# Reshaping a minibinder against a bacterial toxin-domain protein

The target was a bacterial protein known as Novel toxin 17 domain-containing protein, and the sequence used may represent a single domain of it. Its binding site combined prolines, glycines and aromatic rings on strands and loops with a short, acidic stretch of helix.

Target sequence: MRAAGPGEEFGLPNQGRIRYVPPKGYNPANPLPRGRNGGYVDRFGNEWTVGPSRTEGHPFEWDVQLSRQGREKIGWLSRDNRHVNVDPFGEVTHR

Starting minibinder, 88 residues: MMEKVIKLIREVLGDGFNVLYRDKDNVYIVFRDYLGRKVFLAIKLAKSGTAEIWVVTRKSKEKTIVRANLEDIRKVLEKVRKKYLEPQ

Predicted starting complex, target first:
């Protein structure tokens, strides 16, 4: 059985369309890196924060604040090219 | 009140959950059911004096609304334990 990926104990999606990928060279013995808003920073510099969802039927969601590199990869999923909202299972909740 | 709610979650569901987020009025946790599948639990304490309790899996999203007191919340948590943590 493959062990759970980094961040699974914090509910960060490791499957689905939009997944959290830790930074290159991340050492699992260390805490995941945090950004200026207290969120988890991924390989592309995006910052993932969890909070209440404004989408019907979703009590909470991840707000993925896109970096410049993140916008190049998934900015097309964002209405404002700055944020993508992702449910706990890696699917865009789109607002 | 939220400290007491989180303590209650631990008393009923055991130590196998992780707190994803908490503030004065909200707590979100994740745990795995007896088959290893992720289950997310969210509790919101509303100004109205009610507690909204969500249970979210890949296949379902269920909301229960009770009074924001420990006894009623406990009853919901006990149903969650029976449904997800005990083999069916």
């Amino acid at each position: 059985m493959r062990a759970a990926g980094p961040g699974e104990e914090f509910g960060l999606p490791n499957q689905g369309r939009i997944r959290y990928v830790p930074p290159k060279g991340y050492n699992p013995a260390n805490p995941l890196p945090r950004g200026r808003n207290g969120g988890y920073v991924d390989r592309f510099g995006n910052e993932w924060t969890v909070g209440p969802s404004r989408t019907e039927g979703h009590p909470f969601e991840w707000d993925v604040q896109l970096s410049r590199q993140g916008r190049e990869k998934i900015g097309w999923l964002s209405r404002d090219n700055r944020h993508v909202n992702v449910d706990p299972f890696g699917e865009v909740t789109h607002r | 009140m939220m400290e007491k709610v989180i303590k209650l979650i631990r008393e009923v569901l055991g130590d196998g959950f992780n707190v994803l987020y908490r503030d004065k009025d909200n707590v979100y946790i994740v745990f795995r059911d007896y088959l290893g599948r992720k289950v997310f639990l969210a509790i919101k304490l509303a100004k109205s004096g009610t507690a909204e309790i969500w249970v979210v899996t890949r296949k379902s999203k269920e909301k229960t609304i009770v009074r924001a007191n420990l006894e009623d919340i406990r009853k919901v948590l006990e149903k969650v334990r029976k449904k997800y943590l005990e083999p069916q």

The binder faced this site with its beta strands. All structures were computed, and every effect on binding described here came from a calculation rather than an experiment. At each step, a script made one or more substitutions in the current lead, the best binder so far.

## The strands and the neighbouring loop

The first step combined Y28V, K44I and V56L. Binder Y28 had rested against target G51 and F60, and V56 against target P59, while K44 had no steady partner. Predicted binding became much stronger, and this design became the current lead.

V28 kept target F60, I44 reached P59, and L56 touched both. A better hydrophobic fit around these rings probably helped, though no single substitution could be credited.

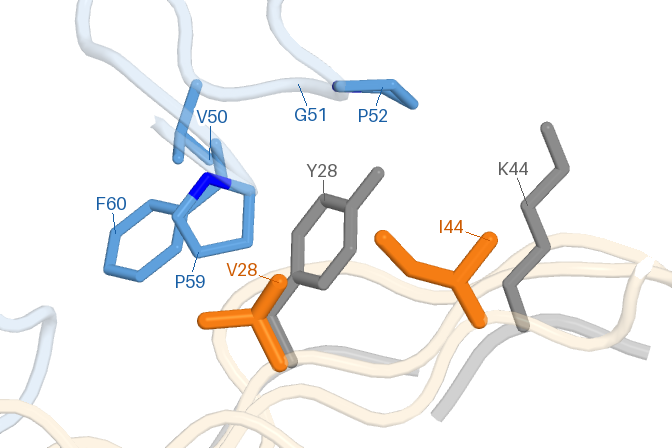
Y28V and K44I near target P52, P59 and F60, with old side chains in gray, new ones in orange and target residues in blue. Dashes in these pictures mark polar contacts in a single prediction; a bond that most other predictions lack is treated as absent in the text.

Next, R58F replaced a loop arginine that hydrogen-bonded to target Q15 and lay against Q15 and F89. The change was predicted to be tolerated, without a gain, and was not kept. Phenylalanine retained the packing but not the hydrogen bond, suggesting that the bond contributed little.

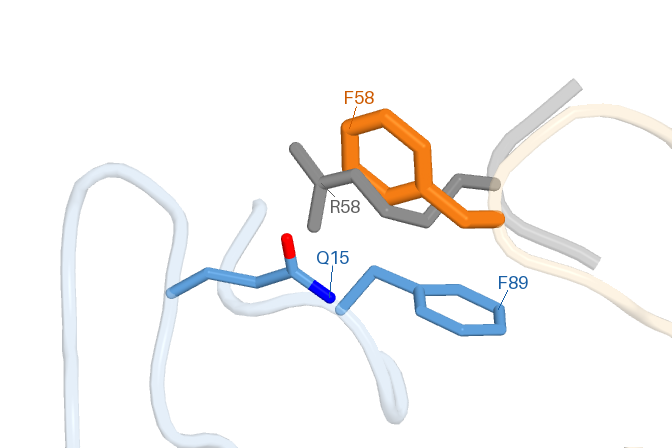
R58F beside target Q15 and F89.

L20V shortened a first-strand residue that touched target F10 and G11. Predicted affinity rose, and the substitution was carried forward. Valine contacted target F10 and V50, and its compact, branched shape, well suited to strands, may have fitted better between them.

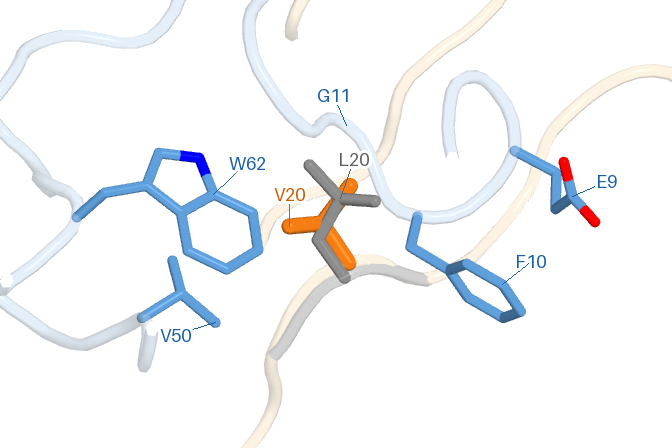
L20V near target F10, G11, V50 and W62.

## Along the third strand

F40Q put a polar amide in place of a ring that contacted target G11, F60, P88 and F89. The modelled interaction got far weaker, so F40 stayed. The variant could not be placed reliably on the target, plausibly because glutamine was a poor replacement for a broad, nonpolar ring in this hydrophobic patch.

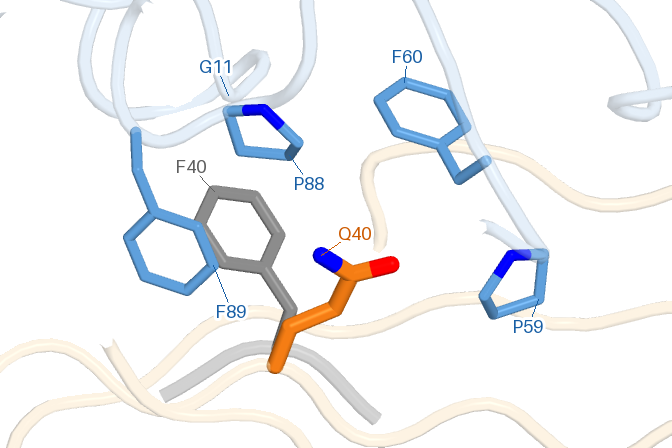
F40Q with target G11, F60, P88 and F89.

I44M changed a side chain lying against target P59. The result was expected to be a weaker binder and was dropped. Methionine still reached P59, and binder K61 gained a hydrogen bond to target H58, so the contacts did not explain the decline. Holding the more flexible methionine in place may have carried a cost.

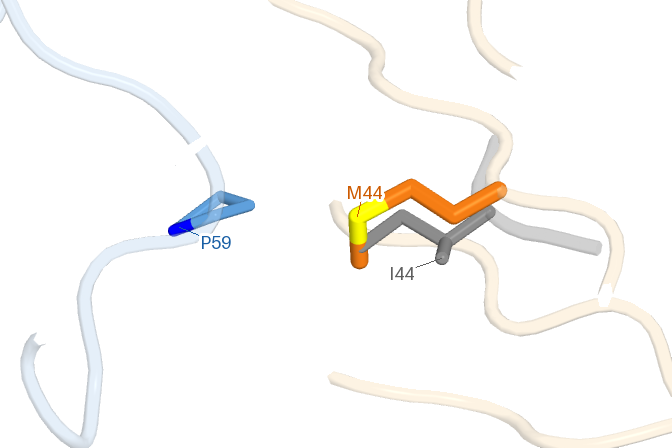
I44M next to target P59.

L35R, K38P and A42F came together. Binder L35 had no stable contact, K38 formed a salt bridge with target E8 and a hydrogen bond with N14, and A42 touched target P59. Predicted affinity fell sharply, and none was kept.

R35 found no partner, and P38 only grazed target F89. F42 spread across target P52, P59 and F60, while binder I44 lost P59 and L56 lost F60. Crowding by the new ring, the missing lysine contacts or a proline distorting the strand could each have contributed.

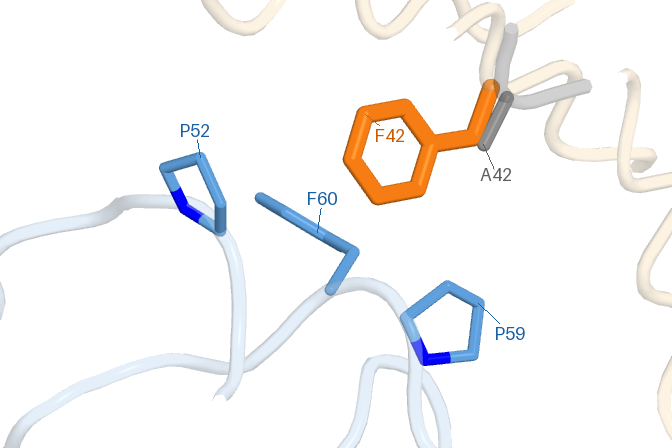
A42F among target P52, P59 and F60.

K38R then altered only the lysine that paired with target E8 and N14. This was predicted to be advantageous, and it joined the current lead. Arginine hydrogen-bonded to N14 and to the backbone of target E8 and L12, in place of the salt bridge. Its broad guanidinium group can donate hydrogen bonds in several directions, which probably suited this stretch of backbone.

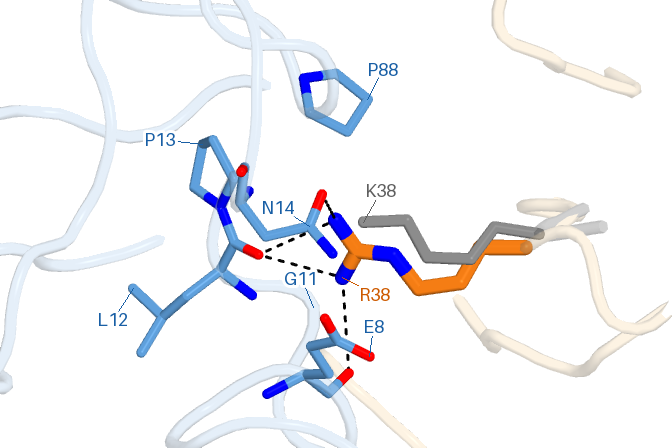
K38R with target E8, L12 and N14.

## Around the loop and the fifth strand

R58K exchanged one positive residue for another beside target Q15 and F89. Predicted binding was essentially unchanged, and arginine stayed. Lysine reproduced both the packing and the hydrogen bond to Q15, consistent with their similar chemistry.

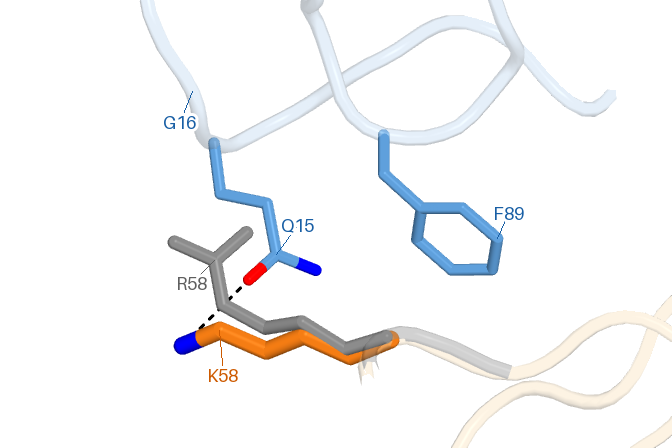
R58K near target Q15, G16 and F89.

The following step made R38S, A42G and K61Y. Binder R38 had bonded to target E8, L12 and N14, A42 had touched target P59, and K61 had bonded to the backbone of target G57. The combination was predicted to be severely damaging and was discarded.

The binder shifted position: S38 just brushed target F89, G42 had no lasting contact, and Y61 leaned on target G57 and P59. Binder Y21 also lost target G51 and P52. Serine's short reach was a plausible cause, but its effect could not be separated from the others.

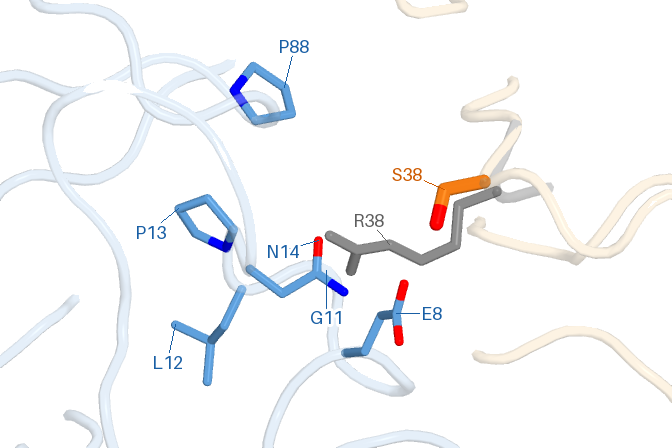
R38S with target E8, L12 and N14.

I65T changed a fifth-strand residue with no regular target contact. Predicted affinity held steady, leaving the current lead in place. Threonine made no steady contact either, presumably because the position lay outside the interface.

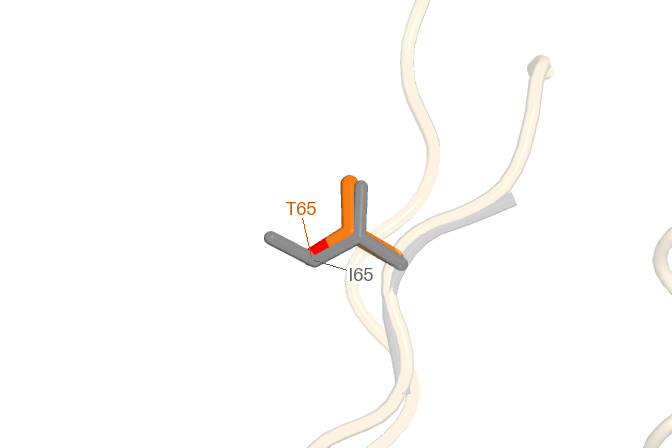
I65T, with no target residue close enough to be drawn.

With R58I, a branched hydrophobic residue replaced the arginine against target Q15 and F89. The modelled interaction stayed about as strong, and the change was not adopted. Isoleucine touched both residues without a hydrogen bond, again suggesting that the bond was dispensable.

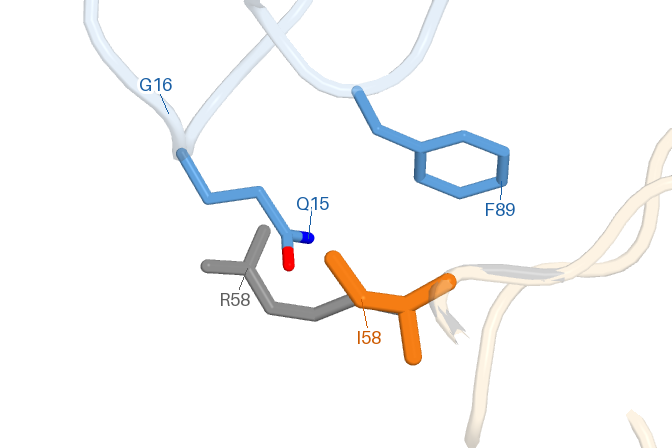
R58I beside target Q15, G16 and F89.

T57S removed a methyl group from a fourth-strand residue that only skimmed target F89. It was predicted to be neutral and was not retained. Serine made the same marginal contact, so the methyl probably added little.

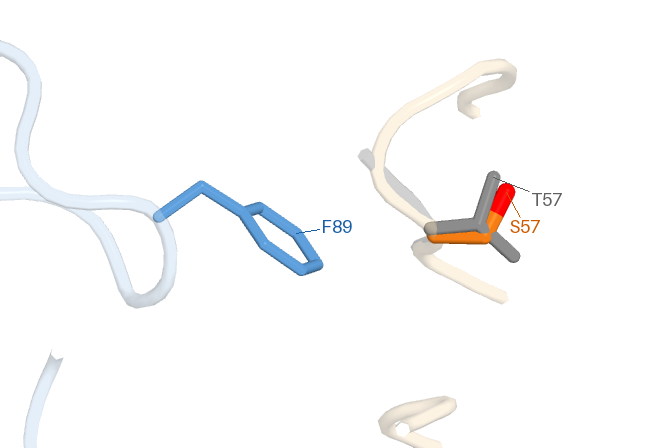
T57S near target F89.

## Across the binding face

Y21M, R32E and R58P were introduced together. Binder Y21 had covered target V50, G51 and P52, R32 had formed a salt bridge with target E8, and R58 had met target Q15 and F89. Predicted binding hardly moved, and the current lead stood.

M21 covered the same residues, E32 lost the salt bridge but touched target R2, and P58 kept F89. Either each change was mild, or gains and losses cancelled.

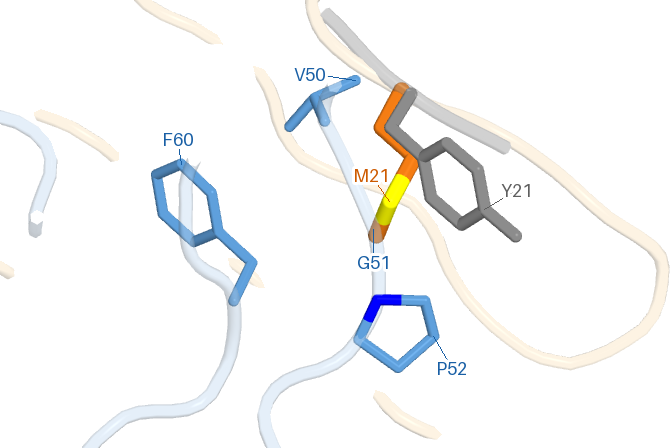
Y21M alongside target V50, G51 and P52.

R58W put a bulky aromatic group where arginine had contacted target Q15 and F89. The variant was expected to bind about equally well and was set aside. Tryptophan kept only F89, implying that even packing against Q15 was optional.

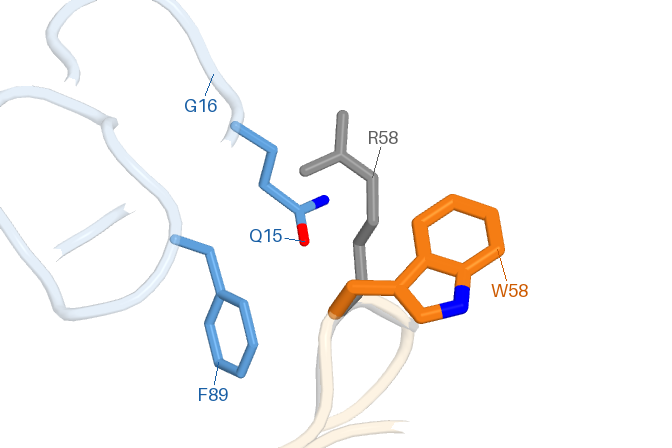
R58W with target Q15, G16 and F89.

Another step combined R32G, F40Q and L56S. Binder R32 had paired with target E8, F40 had sat among target G11, F60, P88 and F89, and L56 had covered target P59 and F60. Predicted binding was far weaker, and the set was rejected. No dependable binding arrangement emerged. F40Q alone had already had that effect, so the cost of its companions remained unknown.

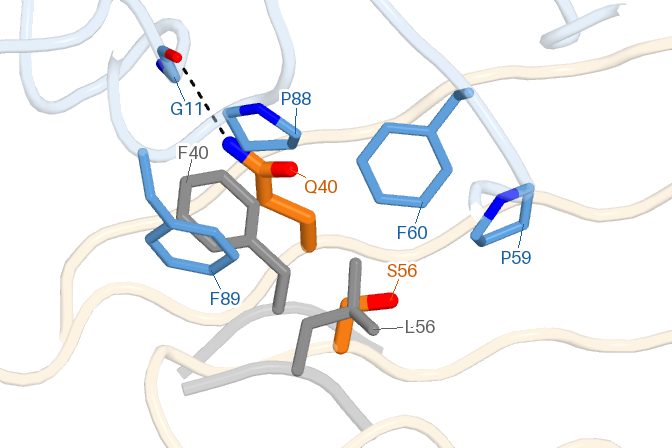
F40Q and L56S near target P59, F60, P88 and F89.

R38D, A42G and R58H changed the binder's contacts with target E8, L12 and N14, with P59, and with Q15 and F89, respectively. Predicted affinity fell steeply, and the current lead was retained. The modelled complex was too uncertain to assign new contacts. A short, negative aspartate could not donate arginine's hydrogen bonds and may have repelled target E8, while glycine may have loosened the strand, but neither was tested alone.

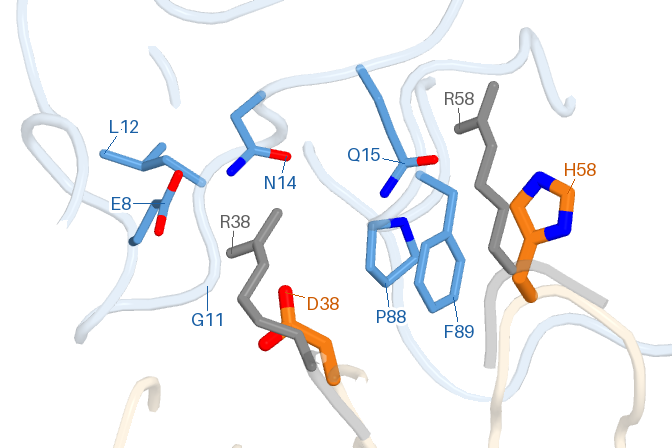
R38D and R58H with target E8, N14, Q15 and F89.

## The whole interface

The best design overall was the one reached with K38R, which also carried L20V, Y28V, K44I and V56L. Its interface was modelled with confidence, and it was expected to be a much stronger binder than the starting design.

Final sequence: MMEKVIKLIREVLGDGFNVVYRDKDNVVIVFRDYLGRRVFLAIILAKSGTAEIWVLTRKSKEKTIVRANLEDIRKVLEKVRKKYLEPQ

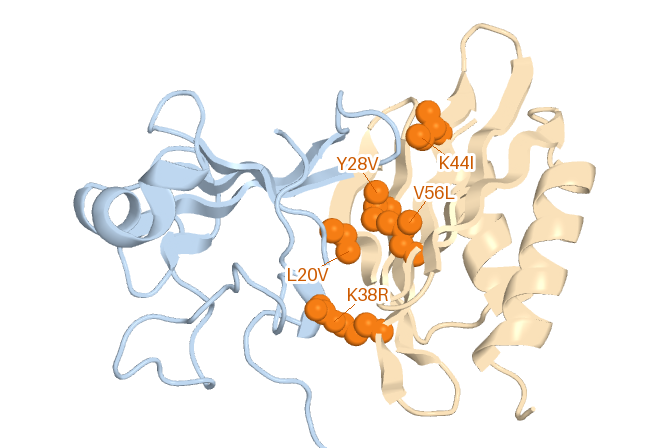
The final complex, with the target in pale blue, the binder in pale orange and side chains that differ from the start as orange spheres.

The predictions favored a hydrophobic binder face over target P59 and F60, built from V28, A42, I44 and L56 alongside the unvaried W54. They preferred aromatic F40 against target F60, P88 and F89, valine over leucine at binder position 20, and isoleucine over methionine at 44. At binder position 38, they favored arginine, a long hydrogen-bond donor that reached target N14 and the nearby backbone. Binder position 58 accepted charged, aliphatic and aromatic side chains, all of which still touched target F89.

The clearest thing to avoid was trading the binder's F40 ring for polar glutamine. Proline, serine or aspartate at binder position 38, and glycine or phenylalanine at 42, were also disfavored, though only tested in combinations that changed both positions. Overall, the predictions favored closely fitted nonpolar side chains over the target's rings, with an arginine beside them to bond to its backbone.